# Substitutions in a minibinder against a DUF3806 domain-containing protein

The target was a DUF3806 domain-containing protein from Halobacteriales.

Target sequence: MSADASADPDPPESFRVAAGEFVDYWDDYPLDFTPASLRHLDSLVDTYYGPDDVDSDPEALSGVAVQLGSYLGETLVRAHDGAWQQGRLNWSVTLEGPDGEATVNVFGVAAGALAEPAAFHGTYAEVAGEIGLV

Starting binder sequence: MSESEVERELLKLAREEGDEELANLIGAIFLNAFTGDKERLEEALDILEEKVPDFPEKREEFEKYLEKIGKMTPKEMVRFGKRRIKEEKQ

Predicted starting complex, target first:
């Protein structure tokens, strides 16, 4: 760890902070950073951030998208020792399993969840199944 | 027309077209605005201009909105979204 680190936290730490604040705000949902909690995240988003809510309250989108993607990513990191990686245009989480590796574009999944029914658990299940984690 | 309306219109377009690639691009734009990665943000916006014919007319307005987001600390960004959601819930 460099002693000359400057003012801003690195992006993965910022994602952890954003996820933690989201969990603290939604304290009536069991958001415990487990894959099972992603079903609760789907329900939360579909209840409060459905297409009608997004259309009527657009100024919340950016903050929520970052919070949701951060929650998904941190869940993958904790559940399966996933690694945040910076790609060409975005940050993603890479998972390793018995049947291969996968990279999850968590902020794209979050943006999609604001436009259509939330699929946080569905995305996890597909990826985990593909690489042998479930 | 507010800068956040461009954001909403892009998400609606991604939904109507079922365009996962557009959704990923929008997510990348939000992310790079949040982290302050100007080079990646500019590249993502260039790709968006090629992908969405009407976007060049809206880009400058949208960039002003993204600049606001990029000046927020992680705590300010969470408070911003949290405040709007909590008020509606009550």

All structures and effects described here were computed, and none has been confirmed by experiment.

## Gly27→Asn/Met77→Asn

Gly27→Asn/Met77→Asn was predicted to leave the stability of the complex about unchanged, so the starting design remained the incumbent. Gly27 had only grazed the target, whereas Asn27 lay against target Phe107 and hydrogen-bonded to its backbone. Position 77 traded packing on target Gly63 for a backbone hydrogen bond with Gln67. Lost packing at binder Ser4, Glu7 and Phe30 may have offset these gains.

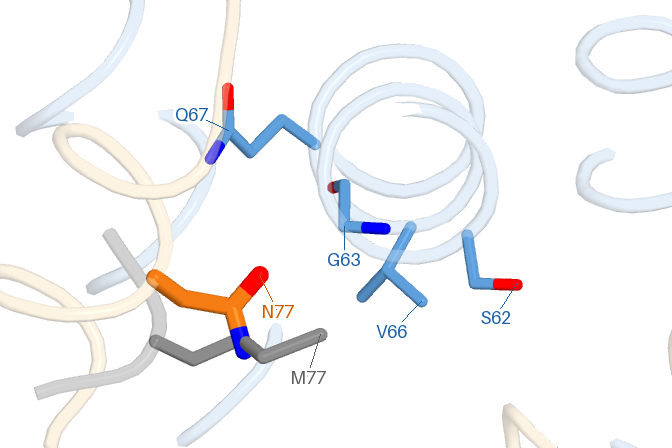
Met77→Asn, with the old side chain in gray, the new one in orange, and target Ser62, Gly63, Val66 and Gln67 in blue. In every panel, a dashed line is a polar contact in that particular model; the text counts only contacts that most of the models share.

## Phe80→Ile/Arg84→Trp

Predicted stability hardly moved with Phe80→Ile/Arg84→Trp, and the mutant was set aside. Ile80 reached target Glu59, where the phenylalanine had lacked a regular partner. Trp84 still rested on target Asp57 but, being uncharged, could not keep the arginine's salt bridge. Gain and loss may have cancelled.

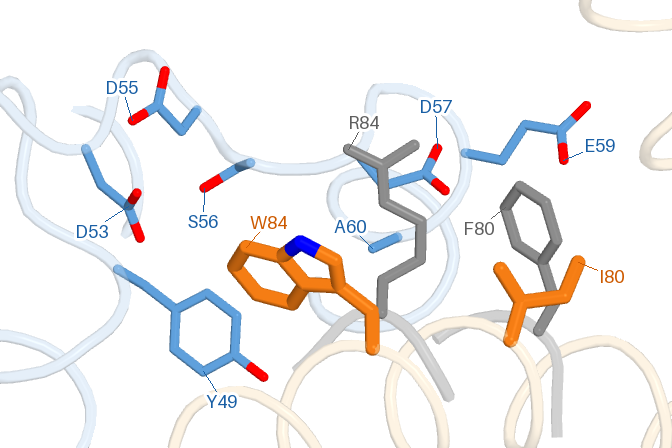
Phe80→Ile/Arg84→Trp with target residues including Asp57, Glu59 and Ala60.

## Tyr65→Leu

Tyr65→Leu was predicted to stabilize the complex, and this mutant became the incumbent. The tyrosine, in helix 4, had hydrogen-bonded to target Ser62; leucine packed against Ala60 instead. Farther away, binder Arg8 and Leu11 picked up target Val54 and Leu114, respectively. A smaller, nonpolar side chain may have let the binder settle more closely.

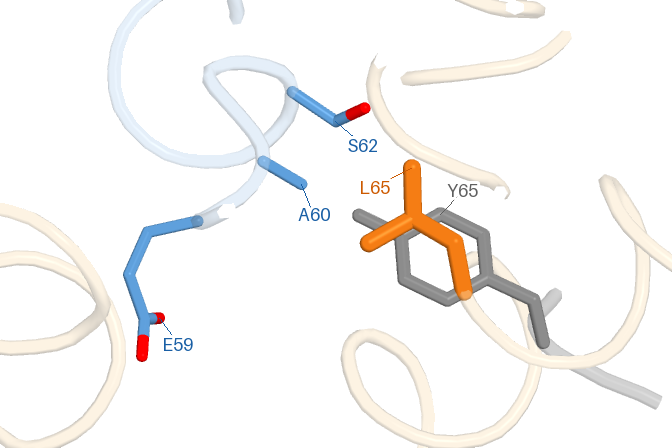
Tyr65→Leu beside target Glu59, Ala60 and Ser62.

## Ala44→Leu

Ala44→Leu destabilized the predicted complex and was dropped. The helix 3 alanine had scarcely reached target Leu89, and leucine made full contact with it. However, binder Ala28 lost its own contact with that residue, suggesting that the added bulk displaced existing packing around this target loop.

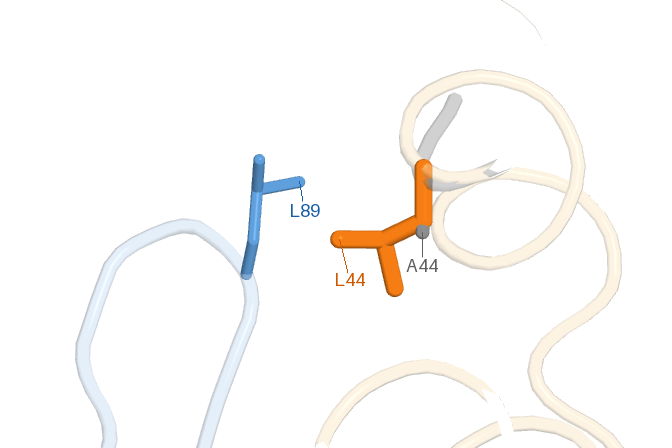
Ala44→Leu next to target Leu89.

## Gly27→Gln/Lys89→Leu

The prediction for Gly27→Gln/Lys89→Leu was a less stable complex, so the incumbent stayed. Gln27 extended from helix 2 onto target Phe107 and Ala111. Near the binder's C-terminus, replacing Lys89 removed a salt bridge to target Asp28 and packing on Tyr48, with nothing lasting in return. The binder also moved on the target, and either substitution could have been responsible.

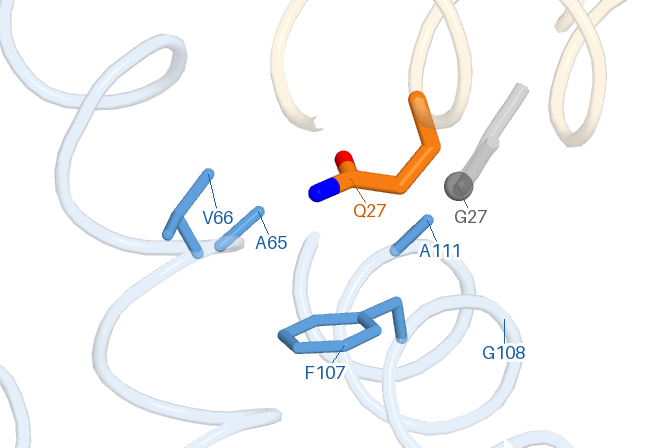
Gly27→Gln among target Ala65, Val66, Phe107, Gly108 and Ala111.

## Arg8→Phe

Arg8→Phe was predicted to be neutral and was not retained. In helix 1, the arginine had lain against target Val54 and Asp55; the ring kept Val54 and met Leu61 in place of Asp55. This partly nonpolar patch seemed to accept either an aromatic ring or the long stem of arginine.

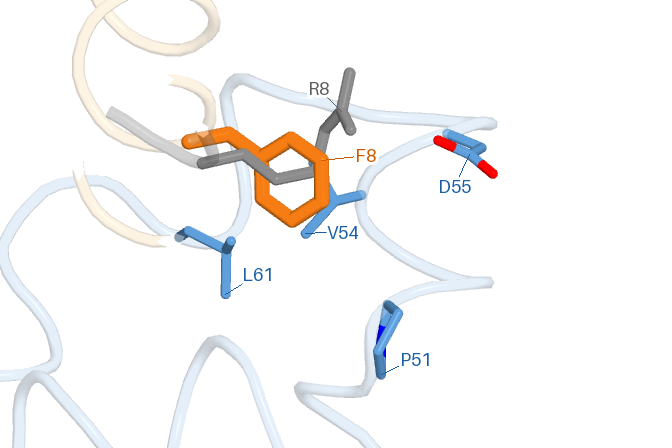
Arg8→Phe with target Pro51, Val54, Asp55 and Leu61.

## Leu31→Val/Ile47→Val

Together, Leu31→Val/Ile47→Val stabilized the modelled complex, and both were carried forward. Leu31 in helix 2 had touched target Asn90, Trp91 and Phe107. Valine exchanged Asn90 for Phe15, so all its partners were aromatic, a plausible fit for a compact hydrophobic side chain. Position 47 stayed at the fringe near target Leu89, while binder Lys68 gained a salt bridge to target Glu59. Neither substitution was tested alone.

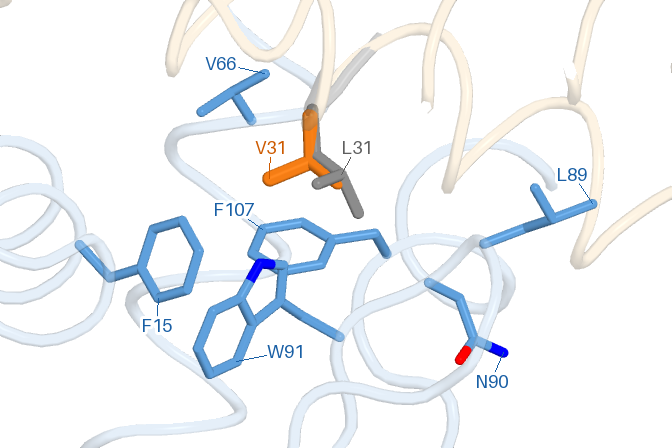
Leu31→Val amid target residues including Phe15, Asn90, Trp91 and Phe107.

## Phe30→Met/Phe80→Lys

Phe30→Met/Phe80→Lys was predicted to stabilize the complex and replaced the incumbent. Met30 gave up the ring's packing on target Ser62 and Ala65 and only brushed Val66. In helix 5, Phe80 had by now come to rest on target Glu59 and Ala60; lysine formed a salt bridge with Glu59 instead. The benefit could have come from that charge pair, from reduced bulk at position 30, or from both.

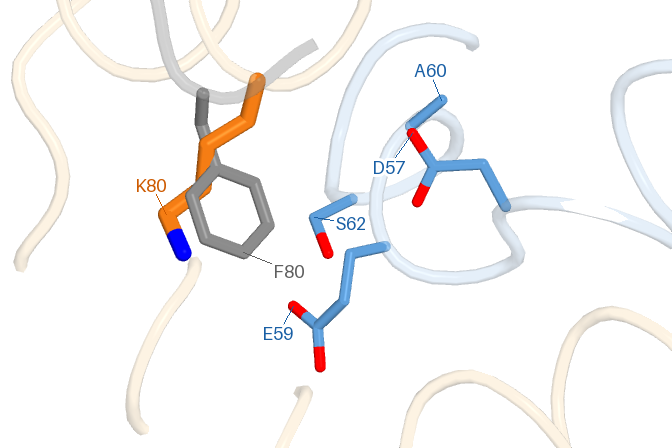
Phe80→Lys near target Asp57, Glu59, Ala60 and Ser62.

## Ala28→Glu/Arg40→Asp

With Ala28→Glu/Arg40→Asp, the predicted complex was strongly destabilized, and the mutant was discarded. Glu28 kept alanine's contact with target Asn90 and added Leu89 and a hydrogen bond to the Trp91 backbone. Arg40 in helix 3 had packed on target Gln86 and Leu89 and hydrogen-bonded to the backbone of Gly87 and Arg88. Aspartate, short and unable to donate such bonds, lost nearly all of this, and the binder shifted. Losing that grip was a plausible cause, though Glu28 may have contributed.

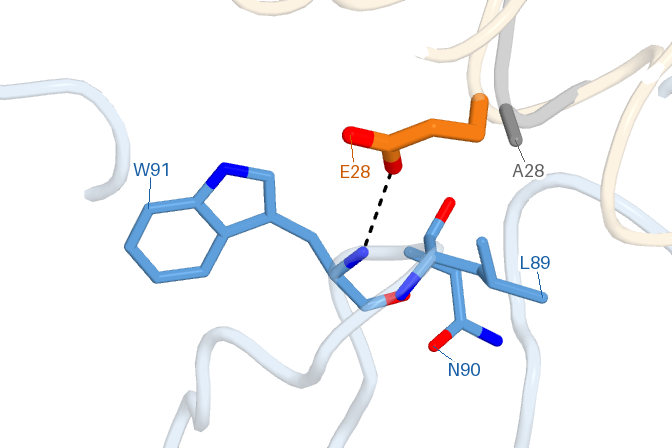
Ala28→Glu facing target Leu89, Asn90 and Trp91.

## Asn32→Tyr/Phe34→Leu

The helix 2 pair Asn32→Tyr/Phe34→Leu was predicted to destabilize the complex and was not kept. Tyr32 preserved the hydrogen bond to the backbone of target Leu89 and added one to Asn90. Phe34 had spanned target Ser14, Phe15 and Val66, but leucine reached only Val66. The binder sat differently, perhaps because it lost coverage at position 34 or had to accommodate a ring at 32.

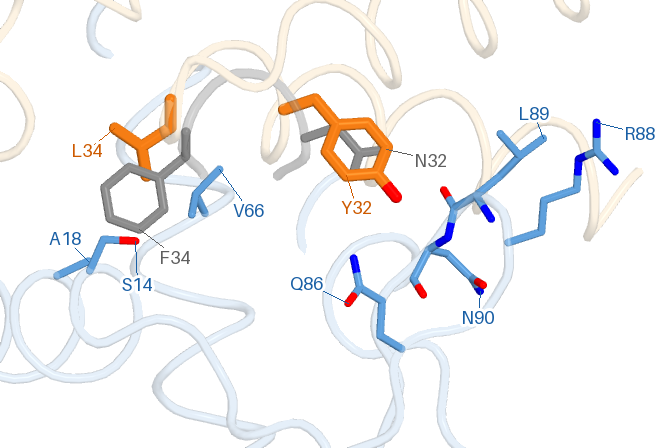
Asn32→Tyr/Phe34→Leu with target residues including Ser14, Val66, Leu89 and Asn90.

## Lys75→Arg/Lys80→Phe

A more stable complex was predicted for Lys75→Arg/Lys80→Phe, which became the incumbent. Lys75 had simply leaned on target Glu21, whereas arginine's guanidinium group also formed a salt bridge with it. The restored Phe80 gave up the bridge to target Glu59 and packed on Ser62. That earlier charge pair therefore seemed dispensable, although the two substitutions' contributions could not be separated.

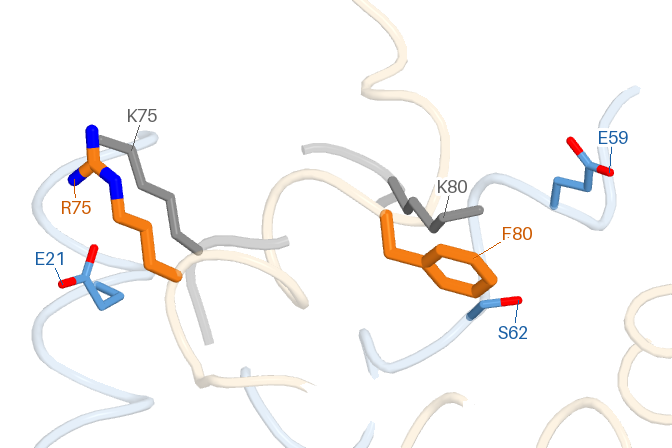
Lys75→Arg/Lys80→Phe alongside target Glu21, Glu59 and Ser62.

## Met77→Ala/Arg79→Lys

Met77→Ala/Arg79→Lys lowered the computed stability of the complex, and the incumbent stood. Met77 had covered target Gly63 and Val66 and made a backbone hydrogen bond with Gln67; alanine only skimmed Gln67. Lys79 failed to hold the arginine's contact with target Tyr25. Helix 5 thus loosened against two target helices at once.

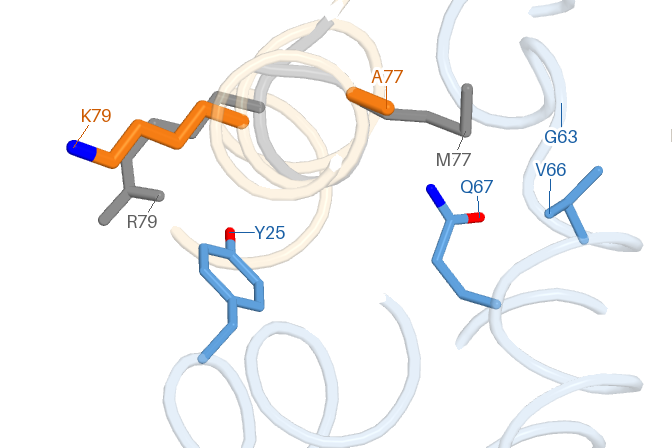
Met77→Ala/Arg79→Lys with target Tyr25, Gly63, Val66 and Gln67.

## Gly27→Val/Gly81→Arg

Gly27→Val/Gly81→Arg was predicted to destabilize the complex severely and was rejected. Both glycines had made only glancing contact. Val27 now met target Ala65, Phe107 and Ala111, while Arg81 touched Ala60 and formed a salt bridge with Asp57. Yet binder Ser4 and Glu5 came away from target Pro58. Side chains added at these close approaches may have pried other parts of the interface apart.

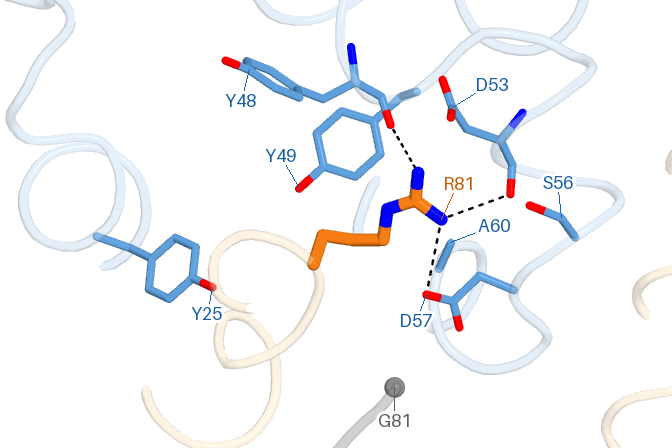
Gly81→Arg, with the old binder laid onto the new pose, near target residues including Tyr25, Asp57 and Ala60.

## Gly81→Lys/Lys86→Asn

In the C-terminal loop, Gly81→Lys/Lys86→Asn destabilized the modelled complex and was left behind. Lys81 hydrogen-bonded to target Gln67, but binder Met77 lost its own bond to that residue and its packing on target Val66. Asn86 gave up only faint contacts with target Tyr48 and Asp53. Again, a long side chain at 81 may have disturbed more than it added.

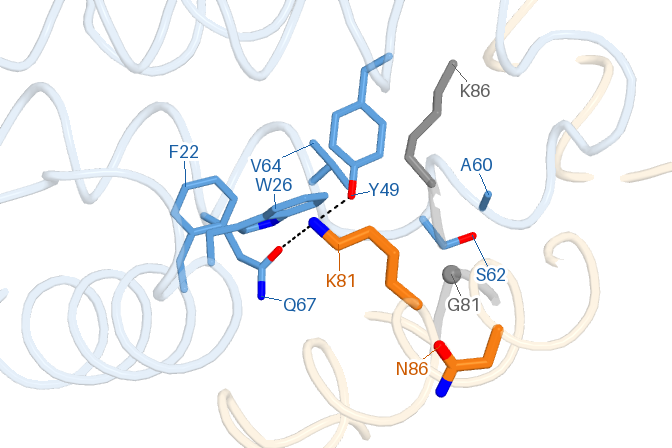
Gly81→Lys/Lys86→Asn with target residues including Trp26, Tyr49, Ala60 and Gln67.

## Arg40→Lys/Val78→Phe

Predicted stability fell with Arg40→Lys/Val78→Phe, so neither substitution was adopted. Lys40 retained the hydrogen bonds to the backbone of target Gly87 and Arg88. Phe78 kept valine's target partners, Phe22, Tyr25 and Gln67, and added Glu21. Apart from a lost hydrogen bond between binder Met77 and target Gln67, the contacts offered little explanation.

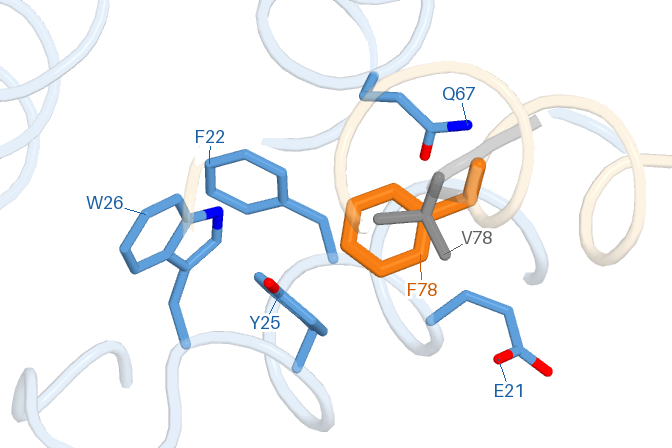
Val78→Phe against target Glu21, Phe22, Tyr25, Trp26 and Gln67.

## Glu7→Leu/Arg75→Glu

Glu7→Leu/Arg75→Glu was predicted to destabilize the complex and went no further. Leu7 turned a marginal contact with target Leu61 into steady packing. At position 75, the salt bridge to target Glu21 gave way to two neighboring carboxylates. Their repulsion seemed the likelier cause, although the charge reversal was not tested alone.

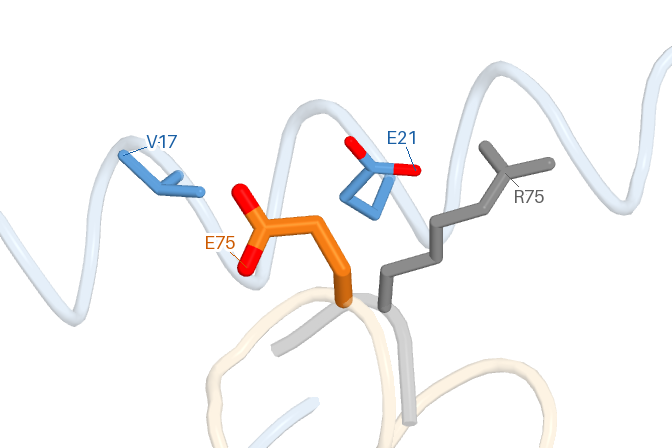
Arg75→Glu beside target Val17 and Glu21.

## Met77→Ala

On its own, Met77→Ala made no appreciable difference to predicted stability, and the incumbent kept methionine. Alanine lost the packing on target Gly63 and Val66 but preserved the backbone hydrogen bond with Gln67, and binder Arg79 gained a salt bridge to target Glu21. The earlier cost of Met77→Ala/Arg79→Lys therefore probably arose from Lys79 or from the combination.

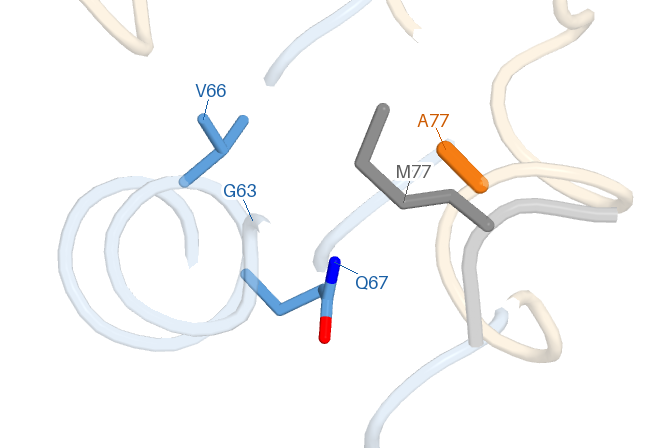
Met77→Ala near target Gly63, Val66 and Gln67.

## Arg40→Leu

The single substitution Arg40→Leu destabilized the predicted complex and was dropped. Leucine's side chain could not hydrogen-bond to the backbone of target Gly87 and Arg88, and it hardly reached that loop. Binder Asp37 also lost its hydrogen bond to target Gln86. This mutant isolated position 40 and supported a need for a long hydrogen-bond donor there.

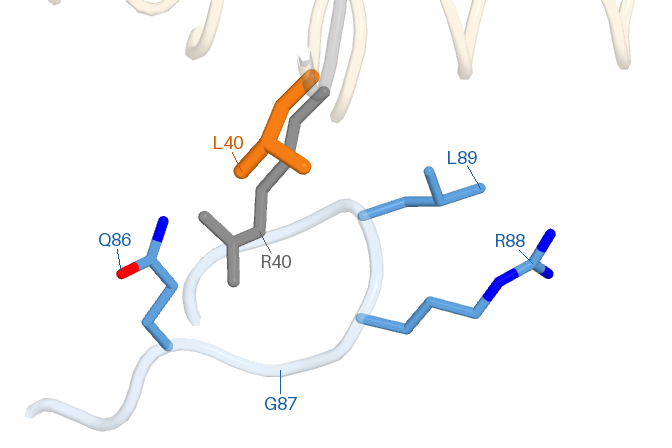
Arg40→Leu with target Gln86, Gly87, Arg88 and Leu89.

## Lys12→Leu/Arg15→Asp

Lys12→Leu/Arg15→Asp was predicted neither to stabilize nor to destabilize the complex, leaving the incumbent in place. Position 12 in helix 1 remained peripheral. Asp15 still touched target Ala115 but lost arginine's hydrogen bond to its backbone and brought a like charge near Glu116. The contacts did not explain why this was tolerated.

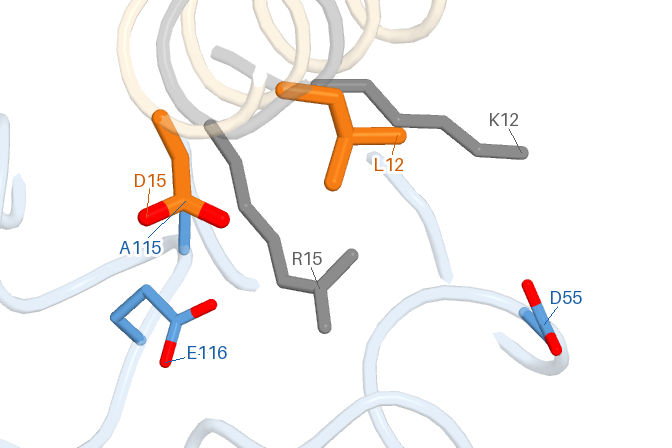
Lys12→Leu/Arg15→Asp near target Asp55, Ala115 and Glu116.

## The final design and what the target favored

The best design was the incumbent established by Lys75→Arg/Lys80→Phe. It differed from the start by Phe30→Met/Leu31→Val/Ile47→Val/Tyr65→Leu/Lys75→Arg, position 80 having returned to phenylalanine. Its complex was predicted to be far more stable than the starting one, with a confidently modelled interface.

Final binder sequence: MSESEVERELLKLAREEGDEELANLIGAIMVNAFTGDKERLEEALDVLEEKVPDFPEKREEFEKLLEKIGKMTPREMVRFGKRRIKEEKQ

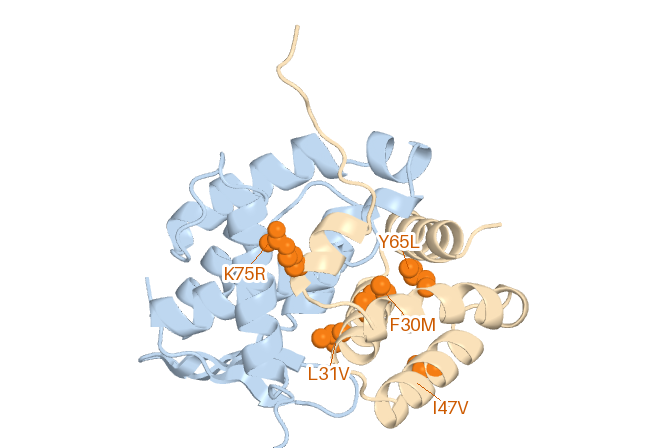
The whole final complex, with the target in pale blue, the binder in pale orange and the side chains that differ from the start as orange spheres.

The predictions favored a hydrophobic face on binder helix 2, with compact Val31 against target Phe15, Trp91 and Phe107, and aromatic Phe34 across target Ser14, Phe15 and Val66. Binder Leu11 extended the nonpolar contact to target Ala111 and Leu114, and binder Val78 to target Phe22 and Tyr25. At binder position 65, leucine was preferred to tyrosine.

Among polar contacts, they favored binder Arg40 for bonding to the backbone of target Gly87 and Arg88. With less certainty, because the evidence came from paired substitutions, they also favored binder Arg75 opposite target Glu21, Arg79 on target Tyr25, and Asn32 at the backbone of target Leu89. Binder positions 8, 12, 15, 77 and 80 tolerated change.

The predictions argued against replacing Arg40, placing an acid at 75, or enlarging Ala44 to leucine. Mutants with a ring at 78 or a long basic residue at 81 also fared worse, as did those with glutamine or valine at 27, though each carried a second substitution and a mutant with Asn27 was neutral. Larger side chains often gained a local contact while others were lost, so the modelled interface favored a fit that preserved its existing anchors.